Mutating an antibody Fv against a Rhizobium HdeA/HdeB family chaperone

The target, an HdeA/HdeB family chaperone from an unclassified Rhizobium: MRKAIATLGFGILMAVSTQSHAEVLDMSTLKCSDTANWSEDEAGLVMFWMHGYYGGKAEDTRVDFDAITAVAGKLSEACAANPEVGLMTALKSVVGE

The starting Fv: VH: DVQLQESGPSLVKPSQTLSLTCSVTGDNPWGFLKSWIRKFPGNRLEYMGYVMFLDITYYNPSLKSRISITRDTSKNQYYLDLNSVTTEDTATYYCANSAFEYWGQGTLVTVSA VL: DIVLTQSPATLSVTPGNSVSLSCRASQSVDKYLHWYQQKSHESPRLLIKYASELESGIPSRFRGRGRGTRFRLSINSVETEDFGMYFCQQSLSLPSTFGGGTKLEIK

A model of the two together, with the target as the first chain:
């Protein structure tokens, strides 16, 4: 079974597990352009984190996969239009709408 | 625009495994979940399950251990395997994105001796 | 599983008239109820999401209402292109389930 282990988003691409290592990533440091080569797994991890981040602020325990996918689509469009904008800034603009 | 297309055999014998492929083009690169749905004769729709990022799956309990949904993201393909089929598995099989906004054209699979 | 019951099973209408289709859930699905149209030899087409949100590209003559266990799809001034099957679907509880459908046909 070929598992391109979805490494921790932006840390390490490894053929073997890196479970013994963790990388701290401050999401506020990412630009839209940093997302250009995300795999499906990396995108899924980040979008679920973002859903949890905003859901936690609202104390909403529901996970709506359709809503996450819709936000992902809007975010992808916003980021294509403005590659140098901060990722969290773009996300706030699509979520606040 | 997202396009999904199902492919595979149109005729399967009872007790065999039904194997279908969903090929996806034009998808949002951040579309991370694909579902399989089937429509029986008589217009009854049944949600079969999904596969999503990290190979996380859900299977409808009605299908128990007969179902397997897998993917190959390098080919942007998603696969359905349904074991030990009977004539009651005759249906049109669809793949769809997570929001069911886009569906494949569907492929009719007949299970017959 | 949450059972969705659609009524009527068949609805005959003259183009230009308005109709309303019903979907009842066996337990609350909150707003997580969606409507699809399926014409002969076509795939399902999403019309309404989250009970009342019109999907992009869907004509405004389609309208959804409801919350909890009772939902309706209204079509104002039915056009000939509207004939076909209509399904409701709930996405709150796995497995997701569909109603048995309402066939909209020309009178």
């Amino acid at each position: 079974m070929r598992k391109a282990i979805a490494t921790l988003g932006f840390g390490i691409l490894m053929a073997v597990s890196t479970q013994s290592h963790a990388e701290v990533l401050d999401m506020s440091t990412l630009k839209c352009s940093d997302t250009a080569n995300w795999s499906e797994d990396e995108a899924g991890l980040v979008m679920f984190w973002m859903h949890g981040y905003y859901g936690g602020k609202a104390e909403d325990t529901r996970v709506d996969f359709d809503a996450i996918t819709a936000v992902a689509g809007k975010l992808s469009e916003a980021c294509a239009a403005n590659p140098e904008v901060g990722l969290m800034t773009a996300l706030k603009s699509v979520v606040g709408e | 625009d997202v396009q999904l297309q199902e492919s595979g055999p149109s005729l399967v014998k009872p007790s065999q495994t039904l194997s279908l492929t969903c090929s996806v083009t034009g998808d949002n690169p951040w579309g991370f979940l694909k579902s399989w749905i089937r429509k029986f004769p008589g217009n009854r729709l049944e949600y079969m399950g999904y596969v999503m990022f990290l190979d996380i799956t859900y299977y409808n309990p009605s299908l128990k251990s007969r179902i397997s949904i897998t993917r190959d993201t390098s080919k942007n393909q998603y696969y359905l395997d349904l074991n030990s089929v009977t004539t009651e598995d005759t249906a049109t099989y669809y793949c769809a994105n997570s929001a069911f906004e886009y569906w494949g054209q569907g492929t009719l699979v007949t299970v017959s001796a | 599983d949450i059972v969705l019951t659609q009524s009527p099973a068949t609805l005959s209408v003259t183009p230009g008239n308005s109709v309303s289709l019903s979907c009842r859930a066996s337990q609350s699905v909150d707003k997580y109820l969606h409507w699809y149209q399926q014409k002969s030899h076509e795939s399902p087409r999403l019309l309404i999401k989250y009970a009342s949100e019109l999907e992009s590209g869907i004509p405004s003559r389609f309208r959804g209402r409801g919350r909890g266990t009772r939902f309706r799809l209204s079509i104002n001034s039915v056009e000939t292109e509207d004939f076909g099957m209509y399904f409701c679907q709930q996405s709150l509880s796995l497995p997701s389930t569909f109603g048995g459908g309402t066939k909209l046909e020309i009178k």

The site is mostly helical. Target A43, G44, M47, F48, F65, I68 and A72 form a hydrophobic surface, with acidic E40 and D41 on one side and R62, D64 and D66 on another. Heavy CDR1 and CDR2 cover the hydrophobic part, heavy framework R71 pairs with target E40 and D41, and the light chain meets target R62 and D64. Numbering runs sequentially along each chain. All the structures and effects described here come from computation, and none has been measured.

The first mutant is heavy F53D, which replaces a CDR2 ring lying against target D41, G44, L45 and F48. The modelled interface deteriorates, and the starting design remains the running best. No reliable pose emerges, but the likely cost is trading hydrophobic cover for a negative charge beside target D41.

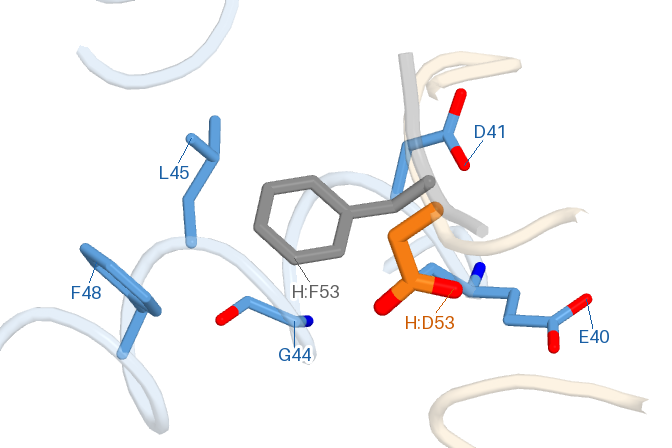
Heavy F53D near target E40, D41, G44, L45 and F48, with the old side chain gray, the new one orange and the target's residues blue. The close-ups each come from a single predicted structure, whose polar contacts are dashed; a bond that most other predictions lack is treated as absent in the text.

Heavy F53N/L54R changes that ring together with its neighbor, which packs against target D41 and hydrogen-bonds to it through the backbone. The modelled interface deteriorates sharply, again without a dependable pose. Arginine might seem suited to this acidic edge, but the pair removes adjacent hydrophobic side chains, and their effects cannot be separated.

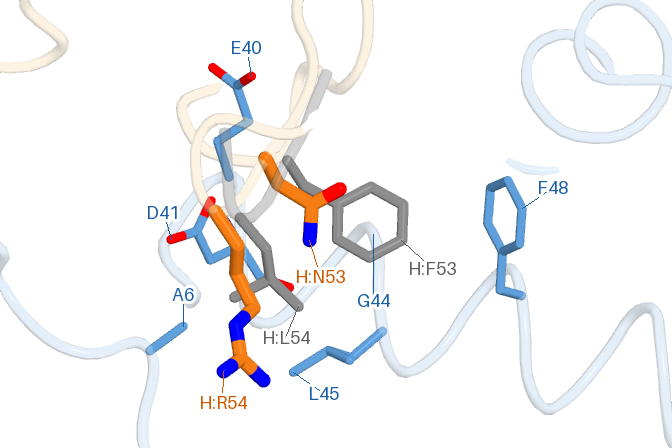
Heavy F53N/L54R laid onto the earlier design's pose, near target E40, D41, G44, L45 and F48.

Heavy M52 rests on target F48 and F65, and the next mutant is M52W. Here the modelled interface deteriorates. The binder cannot be placed with confidence, so it is only an inference that a rigid indole is too bulky for the space methionine occupies.

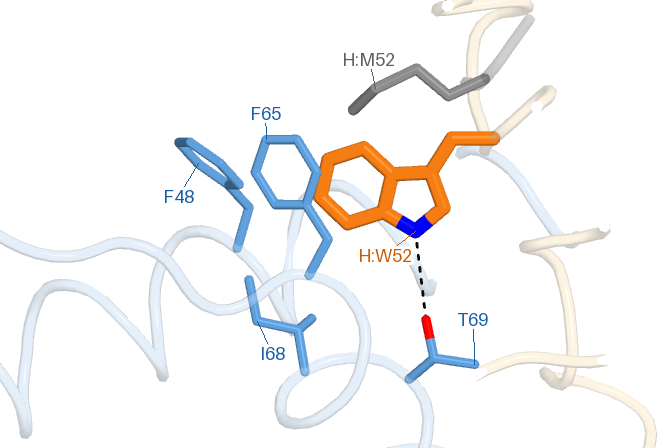
Heavy M52W with target F48, F65, I68 and T69.

Heavy G31P/K34R alters CDR1, where the glycine grazes target E40 and the lysine makes no consistent contact. The modelled interface improves, and this mutant becomes the running best. Heavy R34 forms a salt bridge with target E40, while P31 still only grazes it. Heavy F32 gains target M47, although heavy Y50 leaves target F65 and the hydrogen bonds from heavy Y78 to target E40 and light Y32 to target R62 disappear. The salt bridge is a plausible cause, but proline may also help by stiffening the loop.

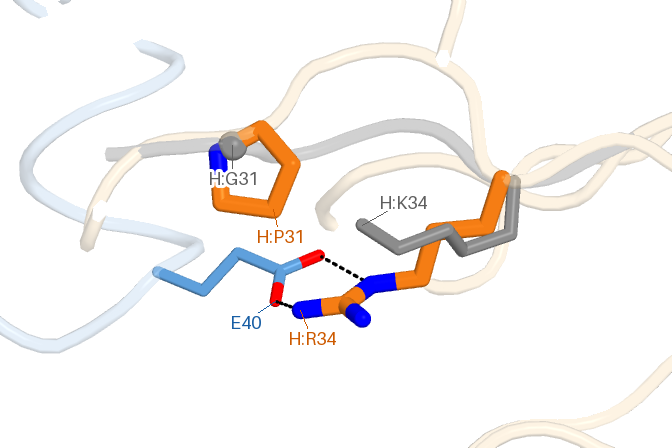
Heavy G31P/K34R beside target E40.

Heavy W30E replaces a tryptophan spread across target T35, W38, A43, A72, L75 and S76. With this mutation the modelled interface deteriorates. The glutamate manages only a glancing contact with target T69, probably because a smaller, charged side chain cannot cover such a broad and largely nonpolar patch.

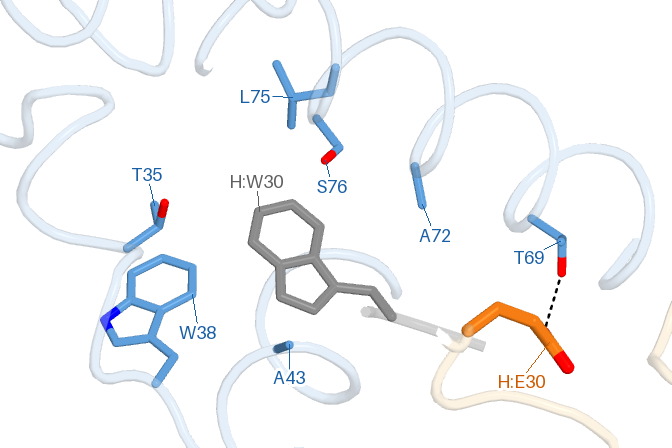
Heavy W30E with target T35, W38, A43, T69, A72, L75 and S76.

In CDR3, heavy A99 packs against target D66 and makes a backbone hydrogen bond to it. Mutating it, A99L, leaves the modelled interface essentially unchanged, and alanine stays. Leucine only brushes target D66, which suggests that the original contact is not crucial and that added hydrocarbon has little to gain here.

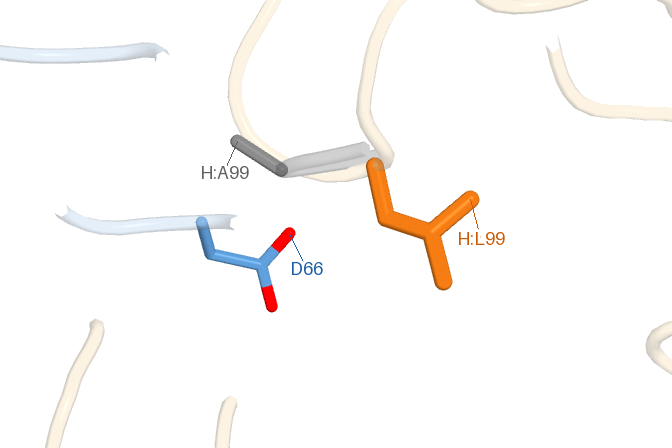
Heavy A99L beside target D66.

Heavy P29I/L33M changes a proline touching target S76 and a leucine touching target F65. The modelled interface deteriorates greatly, and no trustworthy pose is left to inspect. Both replacements are hydrophobic, so the trouble may lie in loop shape or side-chain fit, though either mutation could be responsible.

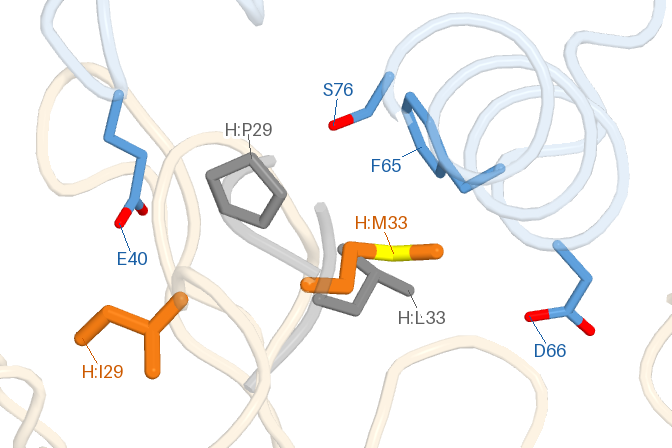
Heavy P29I/L33M laid onto the earlier design's pose, with target E40, F65, D66 and S76.

Next comes heavy N28P/F53H. The asparagine just reaches target T69, and the phenylalanine still covers target D41, G44, L45 and F48. The modelled interface deteriorates. Heavy P28 has no lasting contact, and heavy F32 loses target M47. Heavy H53 hydrogen-bonds to the backbone of target E40 and packs against E40 and G44, but abandons the rest of the old footprint. The proline confounds the result, yet every polar replacement of heavy F53 so far fits a preference for a hydrophobic ring.

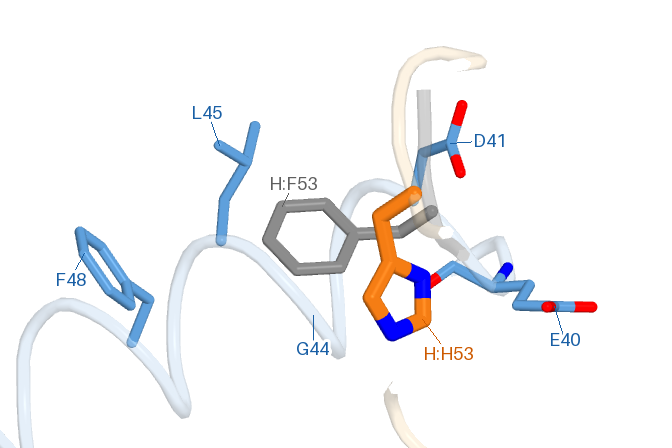
Heavy F53H with target E40, D41, G44, L45 and F48.

Heavy R34G with light Y50L changes the arginine paired with target E40 and a tyrosine that packs against and hydrogen-bonds to target D64. A large deterioration of the modelled interface follows, with no credible pose. Neither new side chain can make the old polar interaction, so the binder may be losing anchors at both acidic regions at once.

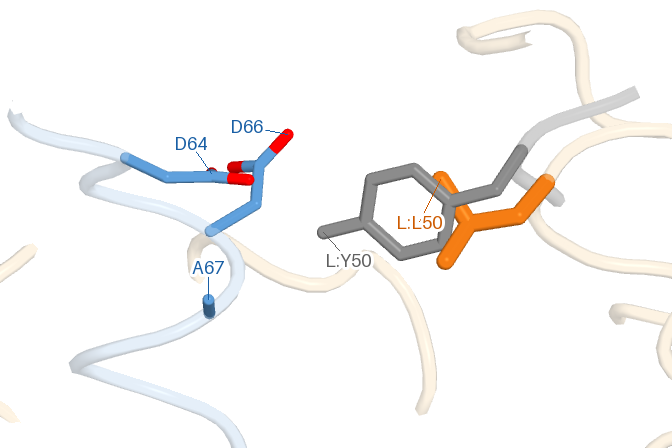
Light Y50L with target D64, D66 and A67.

Light S91R replaces a CDR3 serine that scarcely reaches target D66. The modelled interface improves, and the mutation joins heavy G31P/K34R in the running best. Light R91 makes a salt bridge with target D66, and heavy F32 gains target A43, T69 and A72. In exchange, heavy A99 loses its hydrogen bond to target D66, heavy F53 leaves target L45, and light Y50 stops packing on target D64. Arginine likely supplies both the reach and the charge that serine lacks.

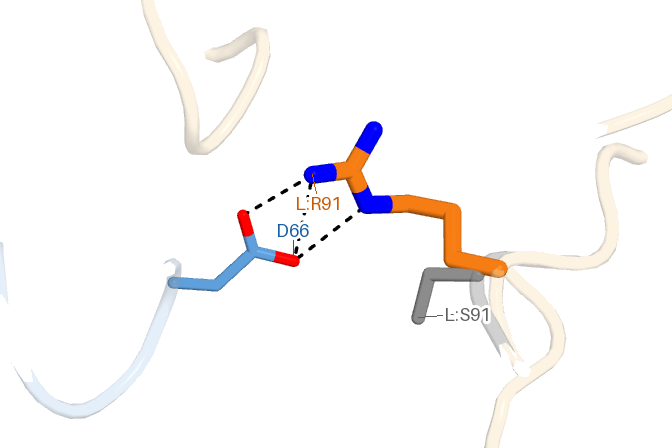
Light S91R beside target D66.

Heavy S98 now lies in only faint contact with target D66 and T69. On mutation to glutamate, S98E, the modelled interface deteriorates. The new side chain packs against target T69 and heavy W30 picks up target M47, while heavy F32 moves from target A43, G44 and M47 toward F48 and F65. A longer side chain may be disturbing the neighboring packing, and its charge is a poor match for target D66.

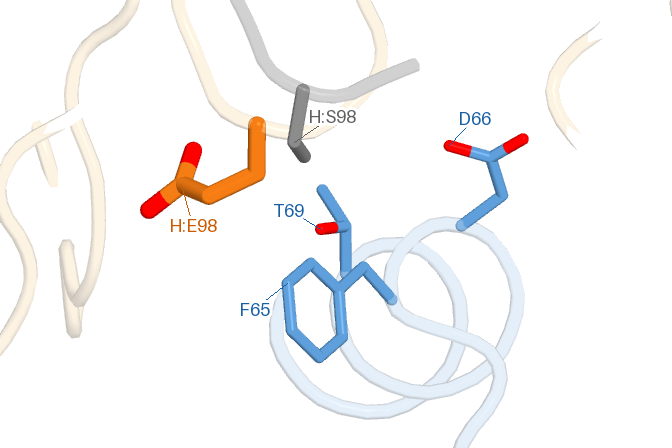
Heavy S98E with target F65, D66 and T69.

Heavy S98F puts a ring in place of the same lightly engaged serine. This time the modelled interface deteriorates severely. The phenylalanine packs against target F65 and D66, and heavy M52 and F53 regain target F48 and L45 respectively, but heavy F32 loses target I68. The added contacts do not explain the result. Taken with the glutamate, it suggests that this position needs to stay small.

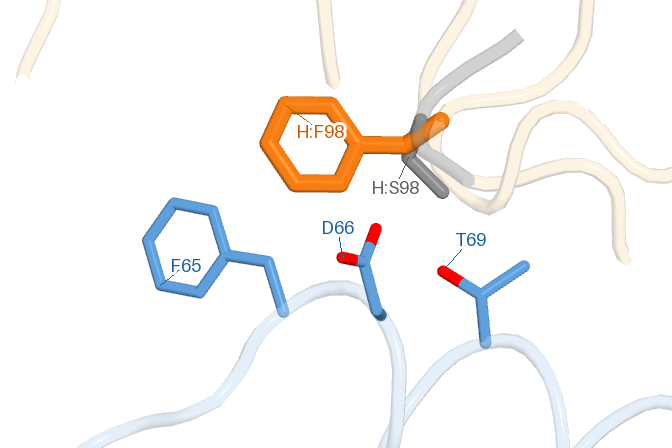
Heavy S98F with target F65, D66 and T69.

Heavy F32L changes a central residue that touches target E40, A43, G44, M47, I68, T69 and A72. The modelled interface holds about level, so phenylalanine is retained. Leucine gives up target E40 and T69 but keeps the nonpolar contacts, implying that hydrophobic filling matters more here than aromaticity.

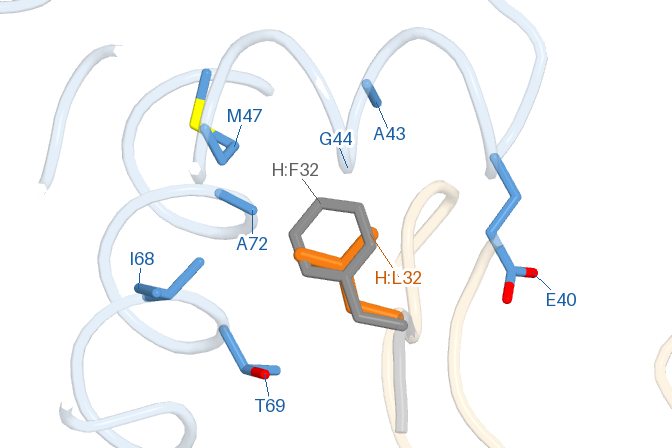
Heavy F32L with target E40, A43, G44, M47, I68, T69 and A72.

Heavy P31S with light Y50F changes a proline skimming target E40 and T69 and the tyrosine hydrogen-bonded to target D64. The modelled interface deteriorates markedly, and the pose shifts. Heavy S31 still skims target E40, while light F50 lies against target D66 and A70. Heavy P29, W30 and F53 gain some packing, but heavy F32 loses target I68 and the salt bridge from light D30 to target R62 breaks. The missing hydroxyl may release the light chain, although a more flexible heavy CDR1 could also contribute.

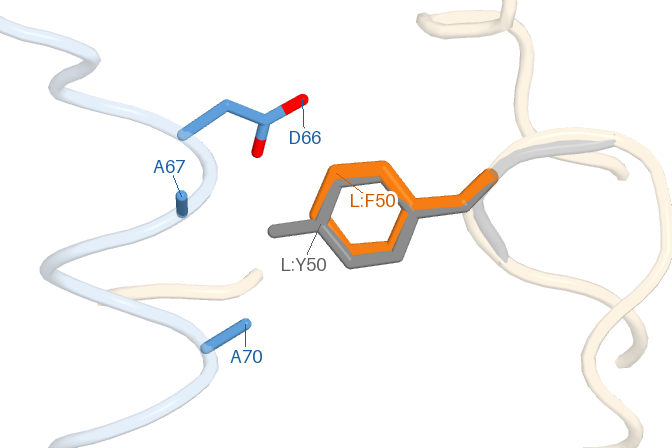
Light Y50F with target D66, A67 and A70, the old binder laid onto the new pose.

Heavy M52L returns to the methionine, which at this stage packs only against target F65. The modelled interface improves, making this the running best. Leucine keeps that contact, light Y50 recovers its packing on target D64, and heavy F53 loses a contact with target E40. These small changes leave the cause unclear, but a compact, less flexible side chain may fit well where tryptophan seemed too large.

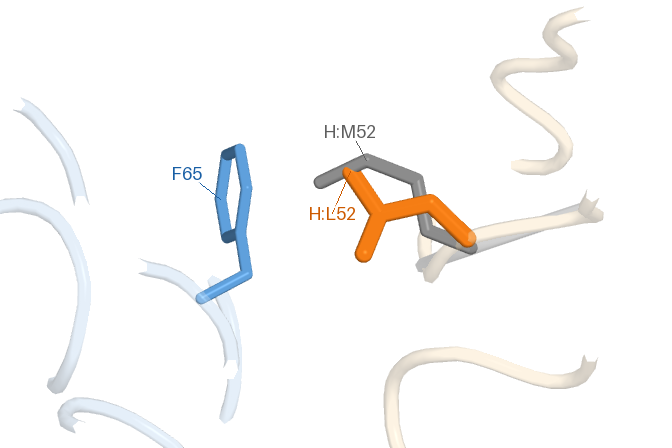
Heavy M52L beside target F65.

Heavy R34Y changes the partner in the salt bridge to target E40, this time alone. The modelled interface deteriorates steeply. Tyrosine finds no stable contact, heavy F32 loses target E40 and A43, and light Y32 loses target R62, despite extra packing by heavy W30 and F53. This supports the salt bridge as an anchor, and since the original lysine did not form it, arginine's geometry probably matters along with its charge.

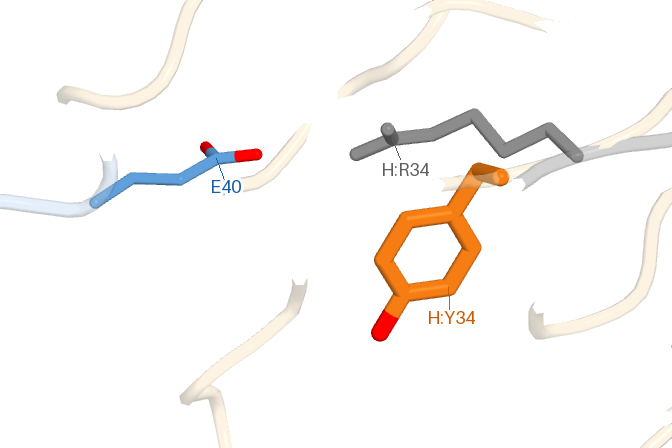
Heavy R34Y beside target E40.

Heavy F100L alters a CDR3 residue with no persistent contact with the target. The modelled interface is much the same, and the mutation is not kept. Leucine makes no contact either, as might be expected for a conservative exchange away from the site.

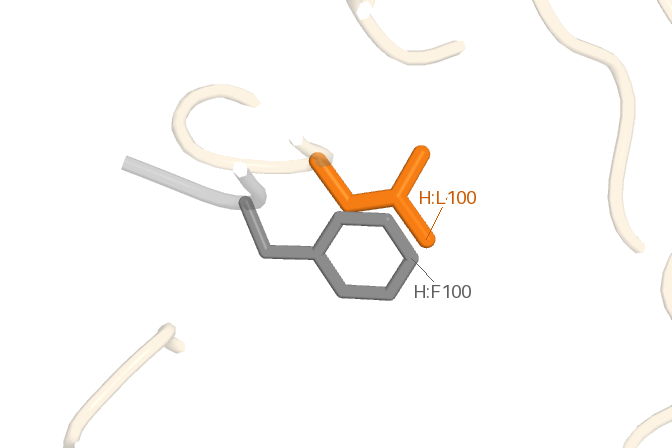
Heavy F100L, with no target residue close enough to be drawn.

Light Y50R replaces the tyrosine that again both packs against and hydrogen-bonds to target D64. The modelled interface deteriorates by a wide margin. Arginine forms no salt bridge and merely grazes target D66. Heavy F53 gains target L45 and F48, but heavy F32, L52 and S98 lose target E40, F65 and T69 respectively. Together with the leucine and phenylalanine mutants, this suggests that the position needs both the ring and its hydroxyl.

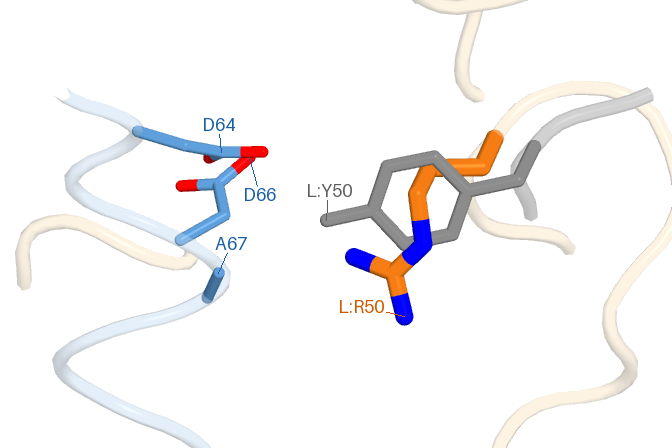
Light Y50R with target D64, D66 and A67.

The best design overall carries heavy G31P/K34R/M52L and light S91R. Its modelled interface is greatly improved over the start, though the prediction is only moderately confident.

The final Fv: VH: DVQLQESGPSLVKPSQTLSLTCSVTGDNPWPFLRSWIRKFPGNRLEYMGYVLFLDITYYNPSLKSRISITRDTSKNQYYLDLNSVTTEDTATYYCANSAFEYWGQGTLVTVSA VL: DIVLTQSPATLSVTPGNSVSLSCRASQSVDKYLHWYQQKSHESPRLLIKYASELESGIPSRFRGRGRGTRFRLSINSVETEDFGMYFCQQRLSLPSTFGGGTKLEIK

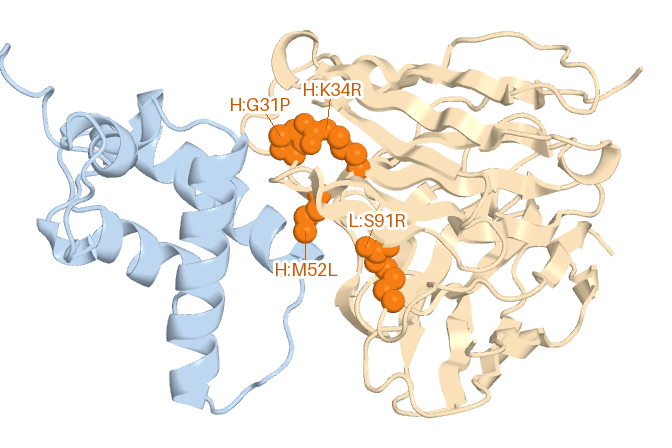
The whole final complex, target pale blue and binder pale orange, with side chains that differ from the start as orange spheres.

The predictions favor a hydrophobic center held between well-placed polar contacts. In the center, they favor tryptophan at heavy 30 over target W38, A43 and A72, phenylalanine or leucine at heavy 32 against target M47 and I68, leucine at heavy 52 on target F65, and phenylalanine at heavy 53 over target G44. Around it, they favor arginine at heavy 34 for target E40, arginine at light 91 for target D66, and tyrosine at light 50 for target D64. The salt bridges from heavy R71 to target E40 and D41 and from light D30 to target R62 persist in the best design, but neither position is mutated, and heavy P31 is never tested alone.

The predictions disfavor acidic side chains at heavy 30, 53 and 98, and added bulk at heavy 52 or 98. They also warn against placing arginine wherever an acid is near: it helps when it actually forms a salt bridge, and it is a poor substitute for the tyrosine already fitted to target D64.